Scientist: This site mixes small hydrophobic patches with charged side chains and exposed backbone, so a binder has to cover the greasy parts without leaving polar groups unpaired. The target is a tail fiber assembly protein from Enterobacteriaceae, and the binder is a helical minibinder of 93 residues.

Target sequence: MSEYIYYNNSFYPLSEKNIYDAVNAWPESGVLVSQDVRDTFSVQFPEGKVLGTNSEGYPEWIDAPDVTHYEPVILAKEKKARLREQADGEISWLQDAVSENMATAEEISALSEWRKYRVLLMRVDINQAPDILWPTKPNT

Starting binder: DDEDDEDDEDDEDNEEFIRELAEELRELIEEFMEFARYYGEPADDLDEAQRLFVRKFYIIIKDKDDEEIIRALNLFKKAVYRAMRYIVERRRR

Co-folded model of the target and the binder:
């Protein structure tokens, strides 16, 4: 018999609680629901509806909220993470070259430019999306 | 002769860093799930994705050393960001 805890618009399987606990992902509250209830709300959403929670904590279909104002923020978060990954990679190998006394003058300069770029990148406020001024990447 | 003190300092720094990275990833996964649900993604896919995220997270932290954990959590975080981007871009087509 599969049973679930329903909390925060999500179903948490009791049969896997130990795995969720190990990563601190098990909810502190919620209501017990059956597999039949979970199956009812795990299908294609009715038109204009999404999964929500009624006043008693049980699943119900609610009107889909307007999320279009979040789209620029989501895209900015992904872009910032991708640009940071690139900067981290450039800094890592350039720092290795410096640490091994193998860096050229150009590589020493590039390390400084990438570090400055990363500082500016981390200061980007994604909540200003779509009106973000992204820092300019170093030329290499 | 105090050559051996490095290991204790490294362990403490890594544990705190891993804890912070893991917390950031958990928050990102919750944001992904809420966003995907509000965009009307099929509920069966969302339930499967949640279980896969939790199972992958568990495998990463269970038996790996700190360096492997850090690398794997960073790759996982990148994958979640790309999934969020995919949902937004798919809806625009």
């Amino acid at each position: 018999m599969s049973e679930y805890i329903y909390y925060n618009n999500s179903f948490y399987p009791l049969s896997e609680k130990n795995i969720y606990d190990a990563v601190n992902a098990w909810p502190e509250s919620g209501v017990l629901v059956s597999q039949d209830v979970r199956d009812t709300f795990s299908v294609q959403f009715p038109e204009g509806k999404v999964l929500g929670t009624n006043s008693e904590g049980y699943p119900e279909w609610i009107d889909a909220p307007d999320v279009t104002h979040y789209e620029p923020v989501i895209l900015a978060k992904e872009k910032k993470a991708r640009l940071r990954e690139q900067a981290d990679g450039e800094i890592s190998w350039l720092q290795d070259a410096v640490s091994e006394n193998m860096a050229t003058a150009e590589e020493i300069s590039a390390l400084s430019e990438w570090r400055k770029y990363r500082v500016l990148l981390m200061r980007v406020d994604i909540n200003q999306a779509p009106d973000i001024l992204w820092p300019t990447k170093p030329n290499t | 002769d105090d050559e051996d003190d490095e290991d204790d300092e490294d362990d403490e720094d890594n544990e705190e860093f891993i804890r912070e990275l893991a917390e950031e990833l958990r928050e990102l996964i919750e944001e992904f799930m809420e966003f995907a649900r509000y965009y009307g993604e099929p509920a069966d896919d969302l339930d499967e994705a949640q279980r896969l995220f939790v199972r992958k997270f568990y495998i990463i932290i269970k038996d790996k050393d700190d360096e492997e954990i850090i690398r794997a959590l960073n790759l996982f975080k990148k994958a979640v960001y790309r999934a969020m981007r995919y949902i937004v871009e798919r809806r625009r087509r």

Colleague: Every structure and binding outcome here is predicted rather than measured. Each step makes substitutions in the working design, the best binder so far, and is judged against it.

Scientist: Could Y39D/D47Q/Q50L boost predicted affinity? Binder Tyr39 touches target Val67 and hydrogen-bonds to Glu71, Asp47 pairs with target Arg38, and Gln50 lies against target Tyr12 and Tyr20, hydrogen-bonding to the latter.

Colleague: No, predicted binding falls sharply, and the variant has no reliable pose. Removing those polar interactions together may be the cause, but no single substitution can be blamed.

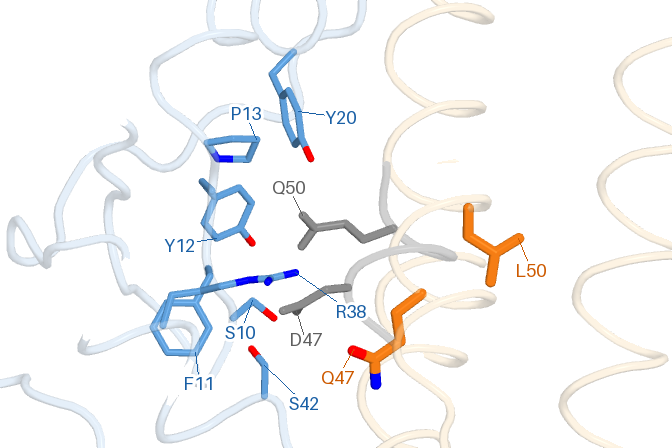
D47Q/Q50L laid onto the earlier pose near target Tyr12, Tyr20 and Arg38, with old side chains gray, new ones orange and target residues blue. The close-ups each come from a single predicted structure, whose polar contacts are dashed; the discussion ignores those that don't recur across predictions.

Scientist: Is R51Q/K78N worth making? Binder Arg51, in helix 2, sits near the like-charged target Arg38, while Lys78, in helix 3, forms a salt bridge with target Glu85.

Colleague: Probably not; a large drop is predicted, again without a trustworthy pose. Losing the bridge may outweigh any relief from repulsion, though the two effects aren't separated.

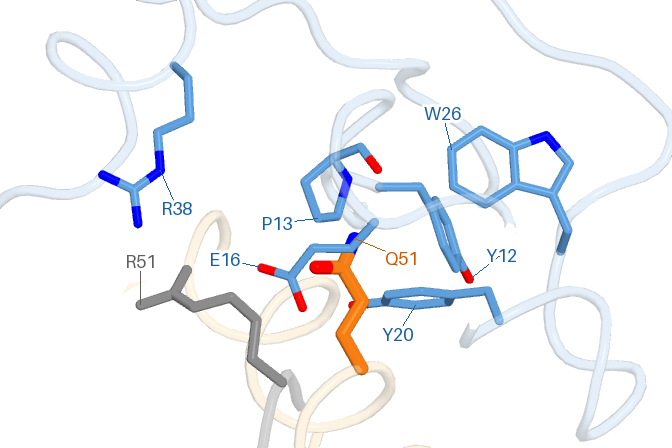
R51Q laid onto the earlier pose near target Glu16 and Arg38.

Scientist: Is modelled binding diminished by Y38V/E41D/A43R? Binder Tyr38, in helix 1, rests on target Pro65 and Val67, loop residue Glu41 grazes target Phe45, and Ala43 meets target Ser42.

Colleague: No, it is predicted to stay about level. Val38 keeps both partners, suggesting the ring is dispensable. Asp41 and Arg43 make no lasting contact and binder Asp44 leaves target Ser42, but new contacts, including binder Asp45 pairing with target Arg38, may compensate.

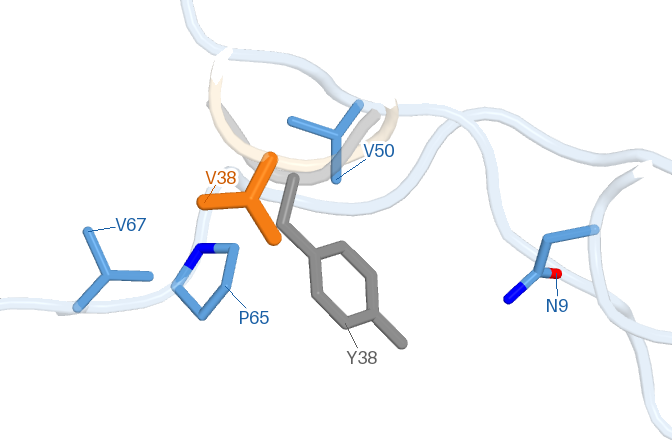
Y38V beside target Pro65 and Val67.

Scientist: Could Y38A/E41V, replacing that same tyrosine and glutamate, strengthen computed binding?

Colleague: Yes, a gain is predicted, and this becomes the working design. Ala38 touches only target Pro65, and Val41 has no stable partner. The contacts don't explain the gain, and neither substitution can take sole credit.

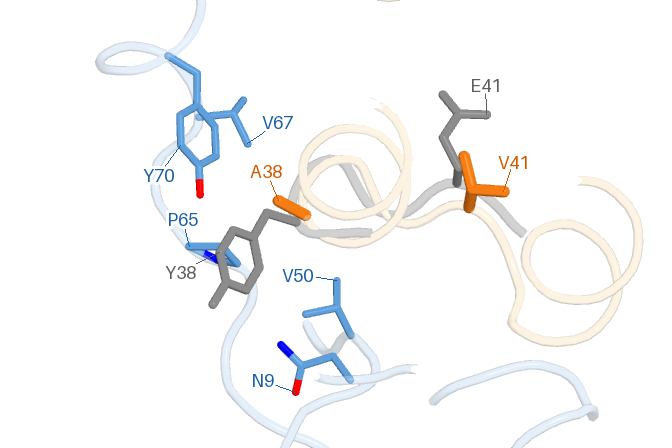
Y38A/E41V with target Pro65, Val67 and Tyr70.

Scientist: What about Q50M in helix 2, where the glutamine lies against target Tyr12 and hydrogen-bonds to Tyr20? Worth it?

Colleague: Probably not; binding is predicted to fall. Met50 only brushes target Tyr20 and Ala25. Tyrosines offer hydroxyls as well as rings, so this spot probably suits a hydrogen-bonding side chain.

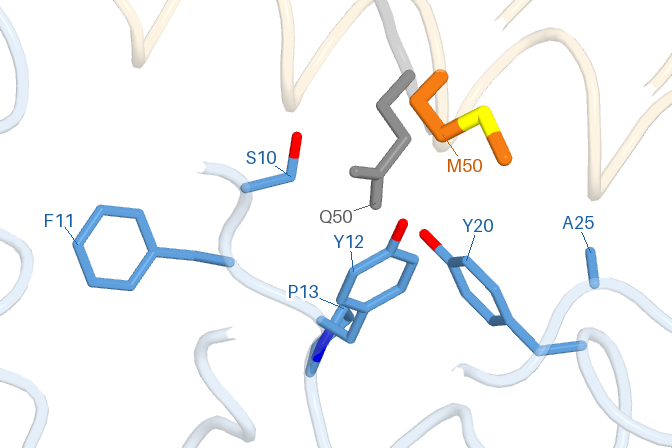
Q50M near target Tyr12, Tyr20 and Ala25.

Scientist: Is D47E expected to weaken binding? In the working design, Asp47 in helix 2 touches target Phe11 and pairs with Arg38.

Colleague: No, predicted binding is about the same, so Asp47 stays. Glu47 keeps the bridge and hydrogen-bonds to target Tyr4, while binder Asp44 loses its own bridge to target Arg38. Either acid seems to serve.

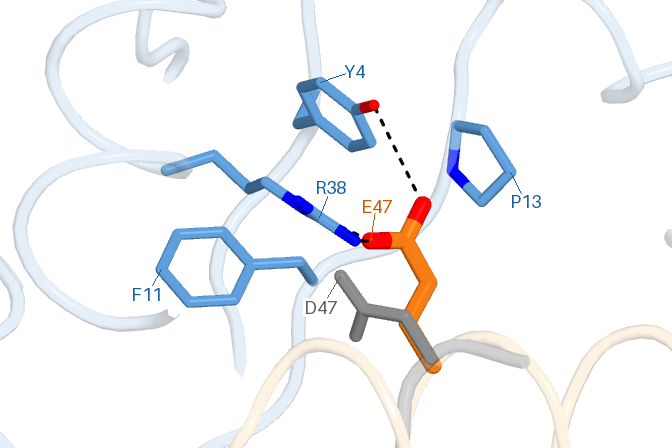
D47E with target Tyr4, Phe11 and Arg38.

Scientist: Could P42F improve modelled affinity? This binder loop proline rests against target Phe45.

Colleague: No, binding is predicted to weaken. Phe42 contacts target Val43 instead, and binder Asp44 slips off target Ser42. Proline's rigidity may help position the start of helix 2.

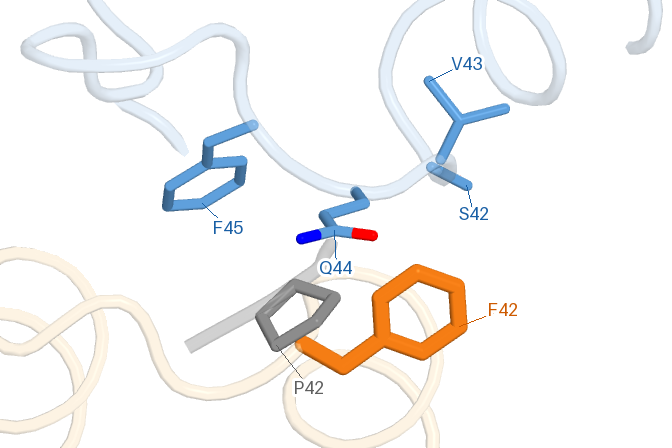
P42F near target Val43 and Phe45.

Scientist: Is R37K worthwhile? Binder Arg37, in helix 1, touches target Asn9 and Leu51 and hydrogen-bonds to the Leu51 backbone.

Colleague: Probably not; weaker binding is expected. Lys37 leaves target Leu51 and hydrogen-bonds to target Ser10 and the Asn9 backbone. Positive charge alone apparently isn't enough here.

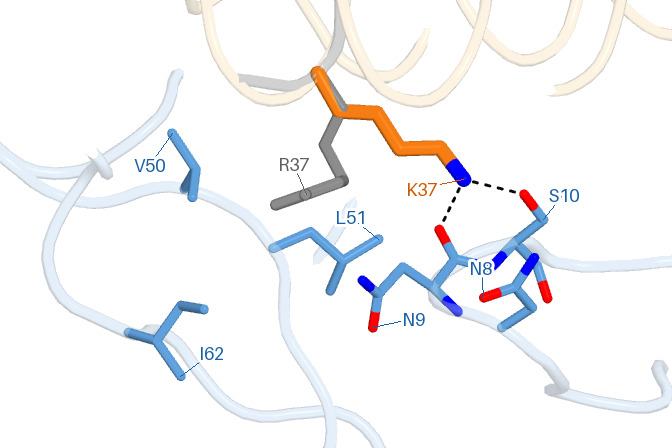
R37K among target Asn9, Ser10 and Leu51.

Scientist: Is computed binding diminished when R37H replaces that same arginine?

Colleague: Yes, it is predicted to drop. His37 keeps the bond to the target Leu51 backbone and touches Asn9, Val50 and Leu51, so that bond alone doesn't seem enough either. Binder Ala38 loses target Pro65, perhaps because the ring shifts the local fit.

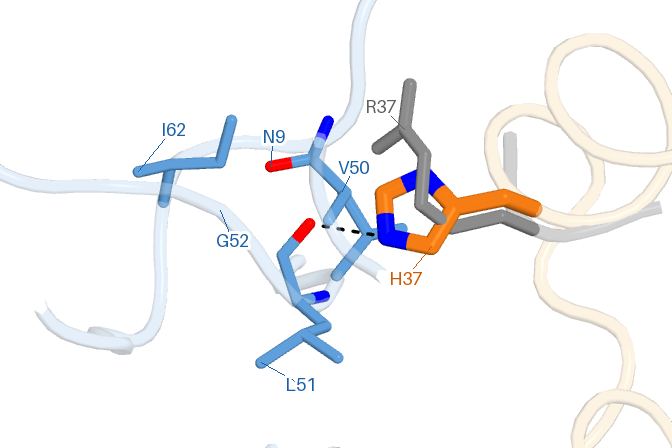
R37H beside target Asn9, Val50 and Leu51.

Scientist: Could D47Y/Y58V/R85N boost modelled binding? Binder Asp47 pairs with target Arg38, Tyr58 in helix 2 covers target Ile19, Ala22 and Val23, and Arg85 in helix 3 pairs with target Glu78.

Colleague: No, a loss is predicted. Tyr47 lies against target Tyr4, Pro13 and Arg38, Val58 reaches only target Val23, and Asn85 skims target Ile74 and Leu75. Lost salt bridges and thinner hydrophobic cover could both contribute.

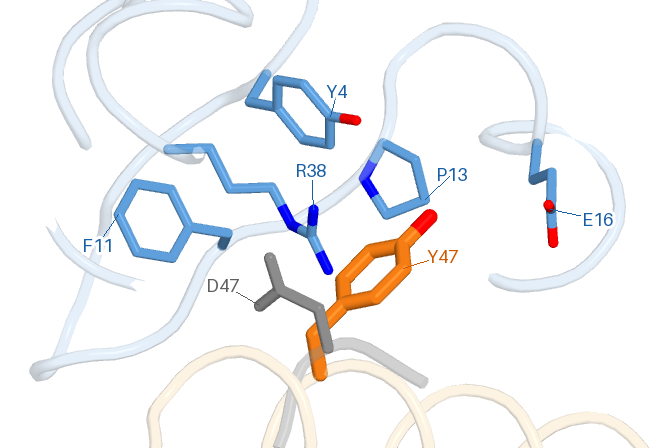
D47Y with target Tyr4, Pro13 and Arg38.

Scientist: Would D44E pay off? Binder Asp44, early in helix 2, pairs with target Arg38 and touches Ser42.

Colleague: Not for binding; little change is expected. Glu44 keeps target Ser42 but loses the bridge, which therefore seems dispensable, perhaps because binder Asp47 serves the same arginine.

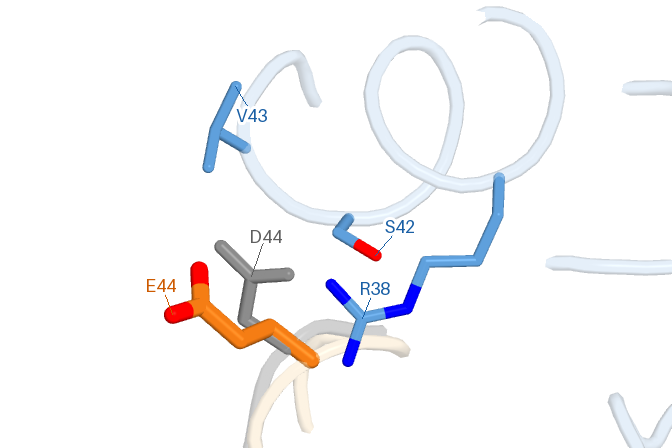
D44E near target Arg38 and Ser42.

Scientist: Does E34Q/Q50R/Y81F lower predicted binding? Binder Glu34 has no regular partner, Gln50 meets target Tyr12 and Tyr20, and Tyr81 in helix 3 lies across target Lys77, Glu78 and Ala81.

Colleague: No, computed binding is about level, and the working design stands. Gln34 grazes target Asn8. Arg50 stays against both tyrosines and hydrogen-bonds to target Ser10 and Tyr12, fitting a preference for long polar side chains. Phe81 covers target Lys77, Glu78 and Ala81, apparently without needing a hydroxyl.

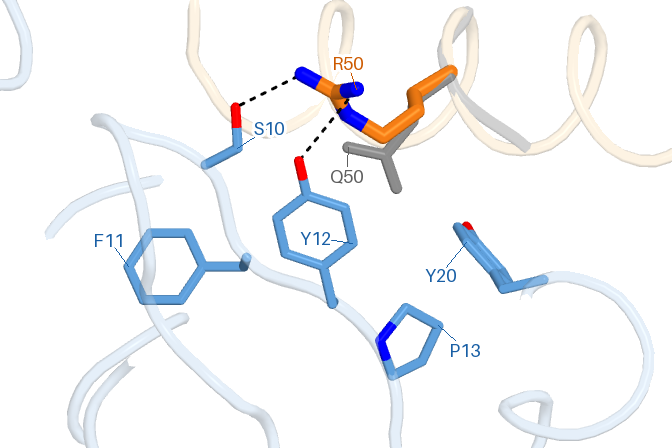
Q50R among target Ser10, Tyr12 and Tyr20.

Scientist: Could Y58E raise computed affinity? The tyrosine covers target Ile19, Ala22 and Val23.

Colleague: No, affinity is predicted to fall. Glu58 retains only target Ile19. A carboxylate is probably a poor match for this nonpolar patch and, like valine, covers less of it than the ring does.

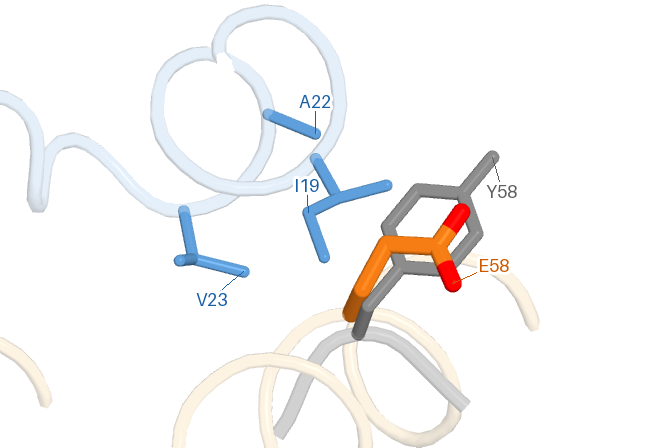
Y58E facing target Ile19, Ala22 and Val23.

Scientist: Is R51K worth a try, given that this binder arginine sits near target Arg38?

Colleague: Not for binding; no real change is predicted. Lys51 lightly touches target Pro13, Glu16 and Tyr20. Either positive side chain seems acceptable, possibly because that glutamate is nearby.

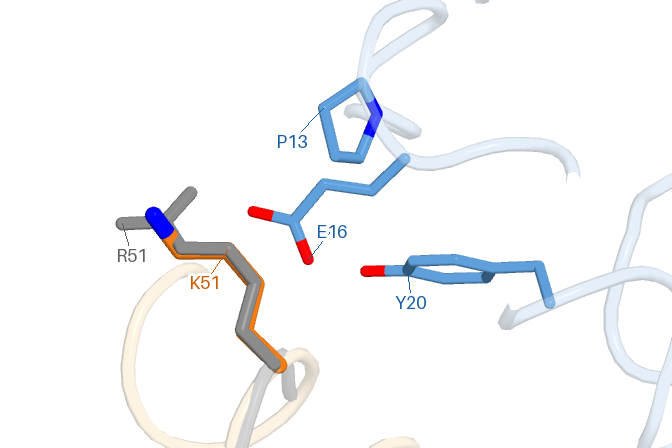
R51K near target Pro13, Glu16 and Tyr20.

Scientist: Is predicted binding diminished in F35W/Q50N/V88I? Binder Phe35 in helix 1 contacts target Tyr70 and Ile74, Gln50 hydrogen-bonds to target Tyr20, and Val88 in helix 3 meets target Glu71, Ile74 and Leu75.

Colleague: Yes, modelled binding is weaker. Trp35 keeps only target Ile74, Ile88 loses target Glu71, and Asn50 hardly reaches the tyrosines. The amide may now be too short to hydrogen-bond, though added bulk at the other positions could also matter.

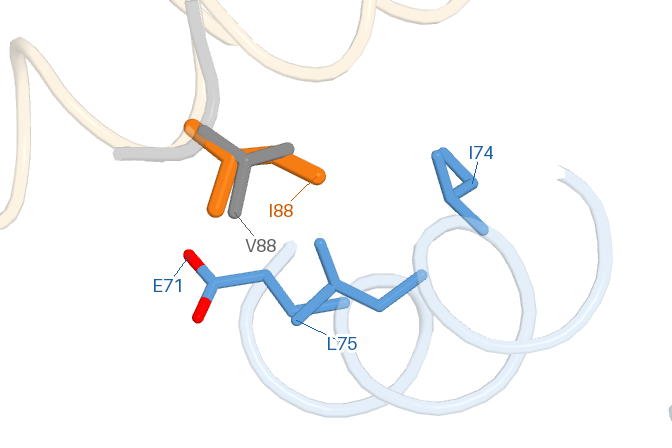
V88I beside target Glu71, Ile74 and Leu75.

Scientist: Could D44N tighten computed binding? It neutralizes the aspartate that meets target Arg38 and Ser42.

Colleague: No, binding is predicted to stay about level. Asn44 hydrogen-bonds to target Arg38 and makes a backbone-to-backbone bond with Ser42, again suggesting that this salt bridge is optional.

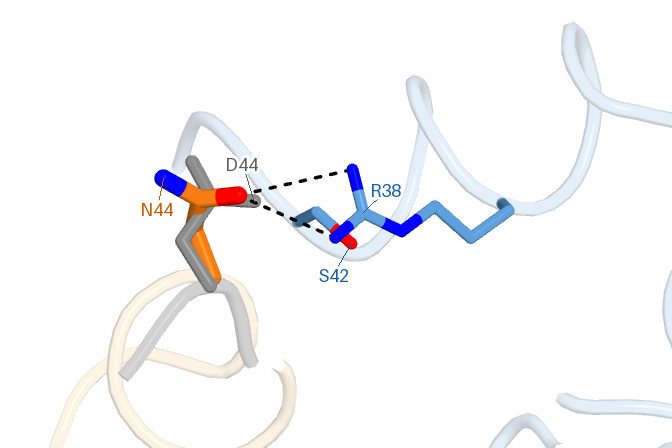
D44N with target Arg38 and Ser42.

Scientist: Is there value in E34G/Y39S/R55S? Binder Glu34 lacks a firm contact, Tyr39 meets target Val67 and Glu71, and Arg55 pairs with target Glu16.

Colleague: Not for binding, which is expected to stay similar, so none is kept. Gly34 and Ser55 have no lasting partners, and Ser39 just brushes target Val67. New contacts, including a bridge from binder Arg91 to target Glu71, may offset the losses.

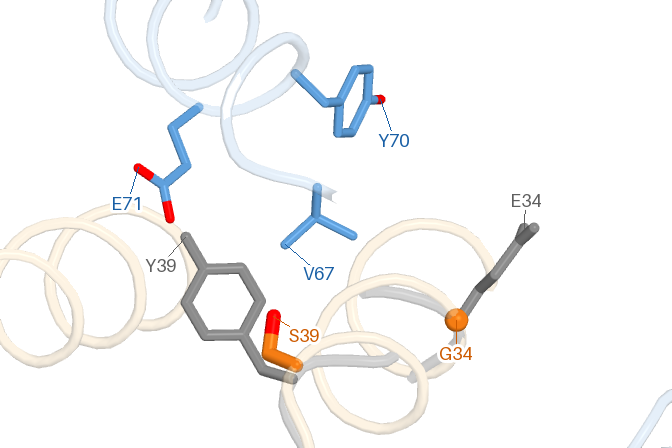
E34G/Y39S with target Val67, Tyr70 and Glu71.

Scientist: Is F35M expected to weaken binding? The binder ring sits against target Tyr70 and Ile74.

Colleague: No, predicted binding is enhanced, and the substitution joins the working design. Met35 keeps both partners, and binder Ala38 and Tyr39 now reach target Tyr70, although Tyr39 loses its hydrogen bond to target Glu71. A flexible hydrophobic chain may let helix 1 settle more snugly.

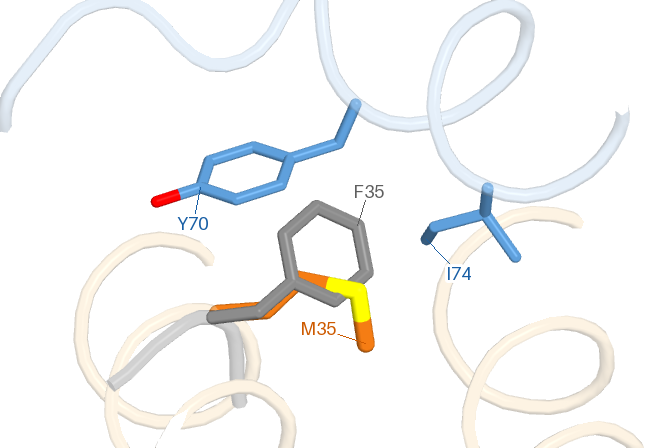
F35M against target Tyr70 and Ile74.

Scientist: Could R37N/N74R/Y81F boost modelled affinity? Binder Arg37 meets target Asn9 and Leu51, Asn74 in helix 3 has no stable partner, and Tyr81 rests on target Lys77 and Glu78.

Colleague: Yes, a gain is predicted, and all three are kept. Asn37 preserves the bond to the target Leu51 backbone, Arg74 pairs with target Glu85, and Phe81 covers target Lys77, Glu78 and Ala81. Binder Leu28 also reaches target Lys77. The new salt bridge is a plausible contributor, but its effect isn't isolated.

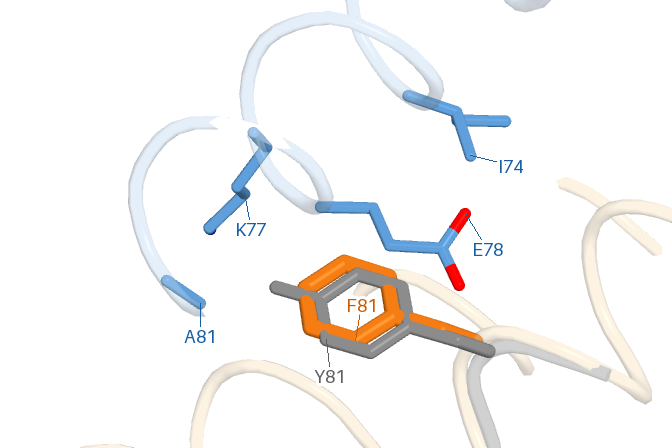
Y81F beside target Lys77, Glu78 and Ala81.

Scientist: Which design comes out best overall?

Colleague: That one, carrying F35M/R37N/Y38A/E41V/N74R/Y81F. It is predicted to bind far better than the start, with a confidently modelled interface.

Final binder: DDEDDEDDEDDEDNEEFIRELAEELRELIEEFMEMANAYGVPADDLDEAQRLFVRKFYIIIKDKDDEEIIRALRLFKKAVFRAMRYIVERRRR

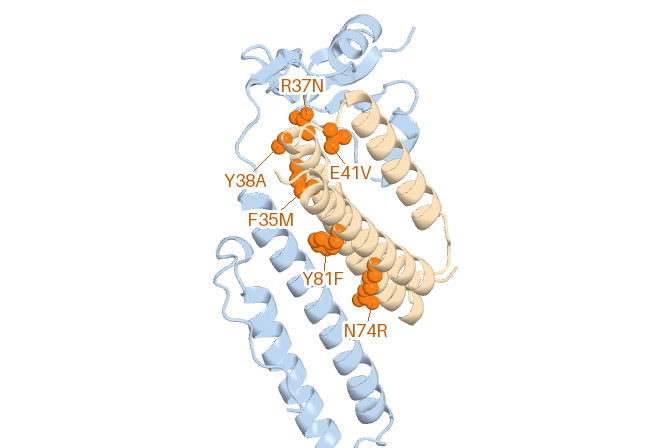
The whole final complex, with the target pale blue, the binder pale orange and side chains that differ from the start as orange spheres.

Scientist: So what does this target want from a binder?

Colleague: On helix 1, the predictions favor flexible, hydrophobic Met35 against target Tyr70 and Ile74. Small Ala38 fits beside target Pro65, though its predicted gain comes jointly with Val41. At binder position 37, arginine or asparagine can hydrogen-bond to the target Leu51 backbone, while lysine and histidine both fare worse than arginine.

On helix 2, they favor an acid at 47 for target Arg38, a long hydrogen-bonding side chain at 50 for target Tyr12 and Tyr20, and a broad ring at 58 over the patch around target Ile19. Position 51 accepts arginine or lysine, and 44 tolerates either acid or asparagine.

On helix 3, the favored design has an aromatic ring at 81 and positive side chains facing acids: binder Arg74 and Lys78 at target Glu85, Arg85 at target Glu78, and Arg92 at target Glu71.

The predictions argue against methionine at binder position 50, an acid at 58, and swapping the loop's Pro42 for phenylalanine. Less certainly, since the evidence comes from combined substitutions, they also disfavor shortening Gln50 and removing the charges at binder positions 47, 51, 78 and 85.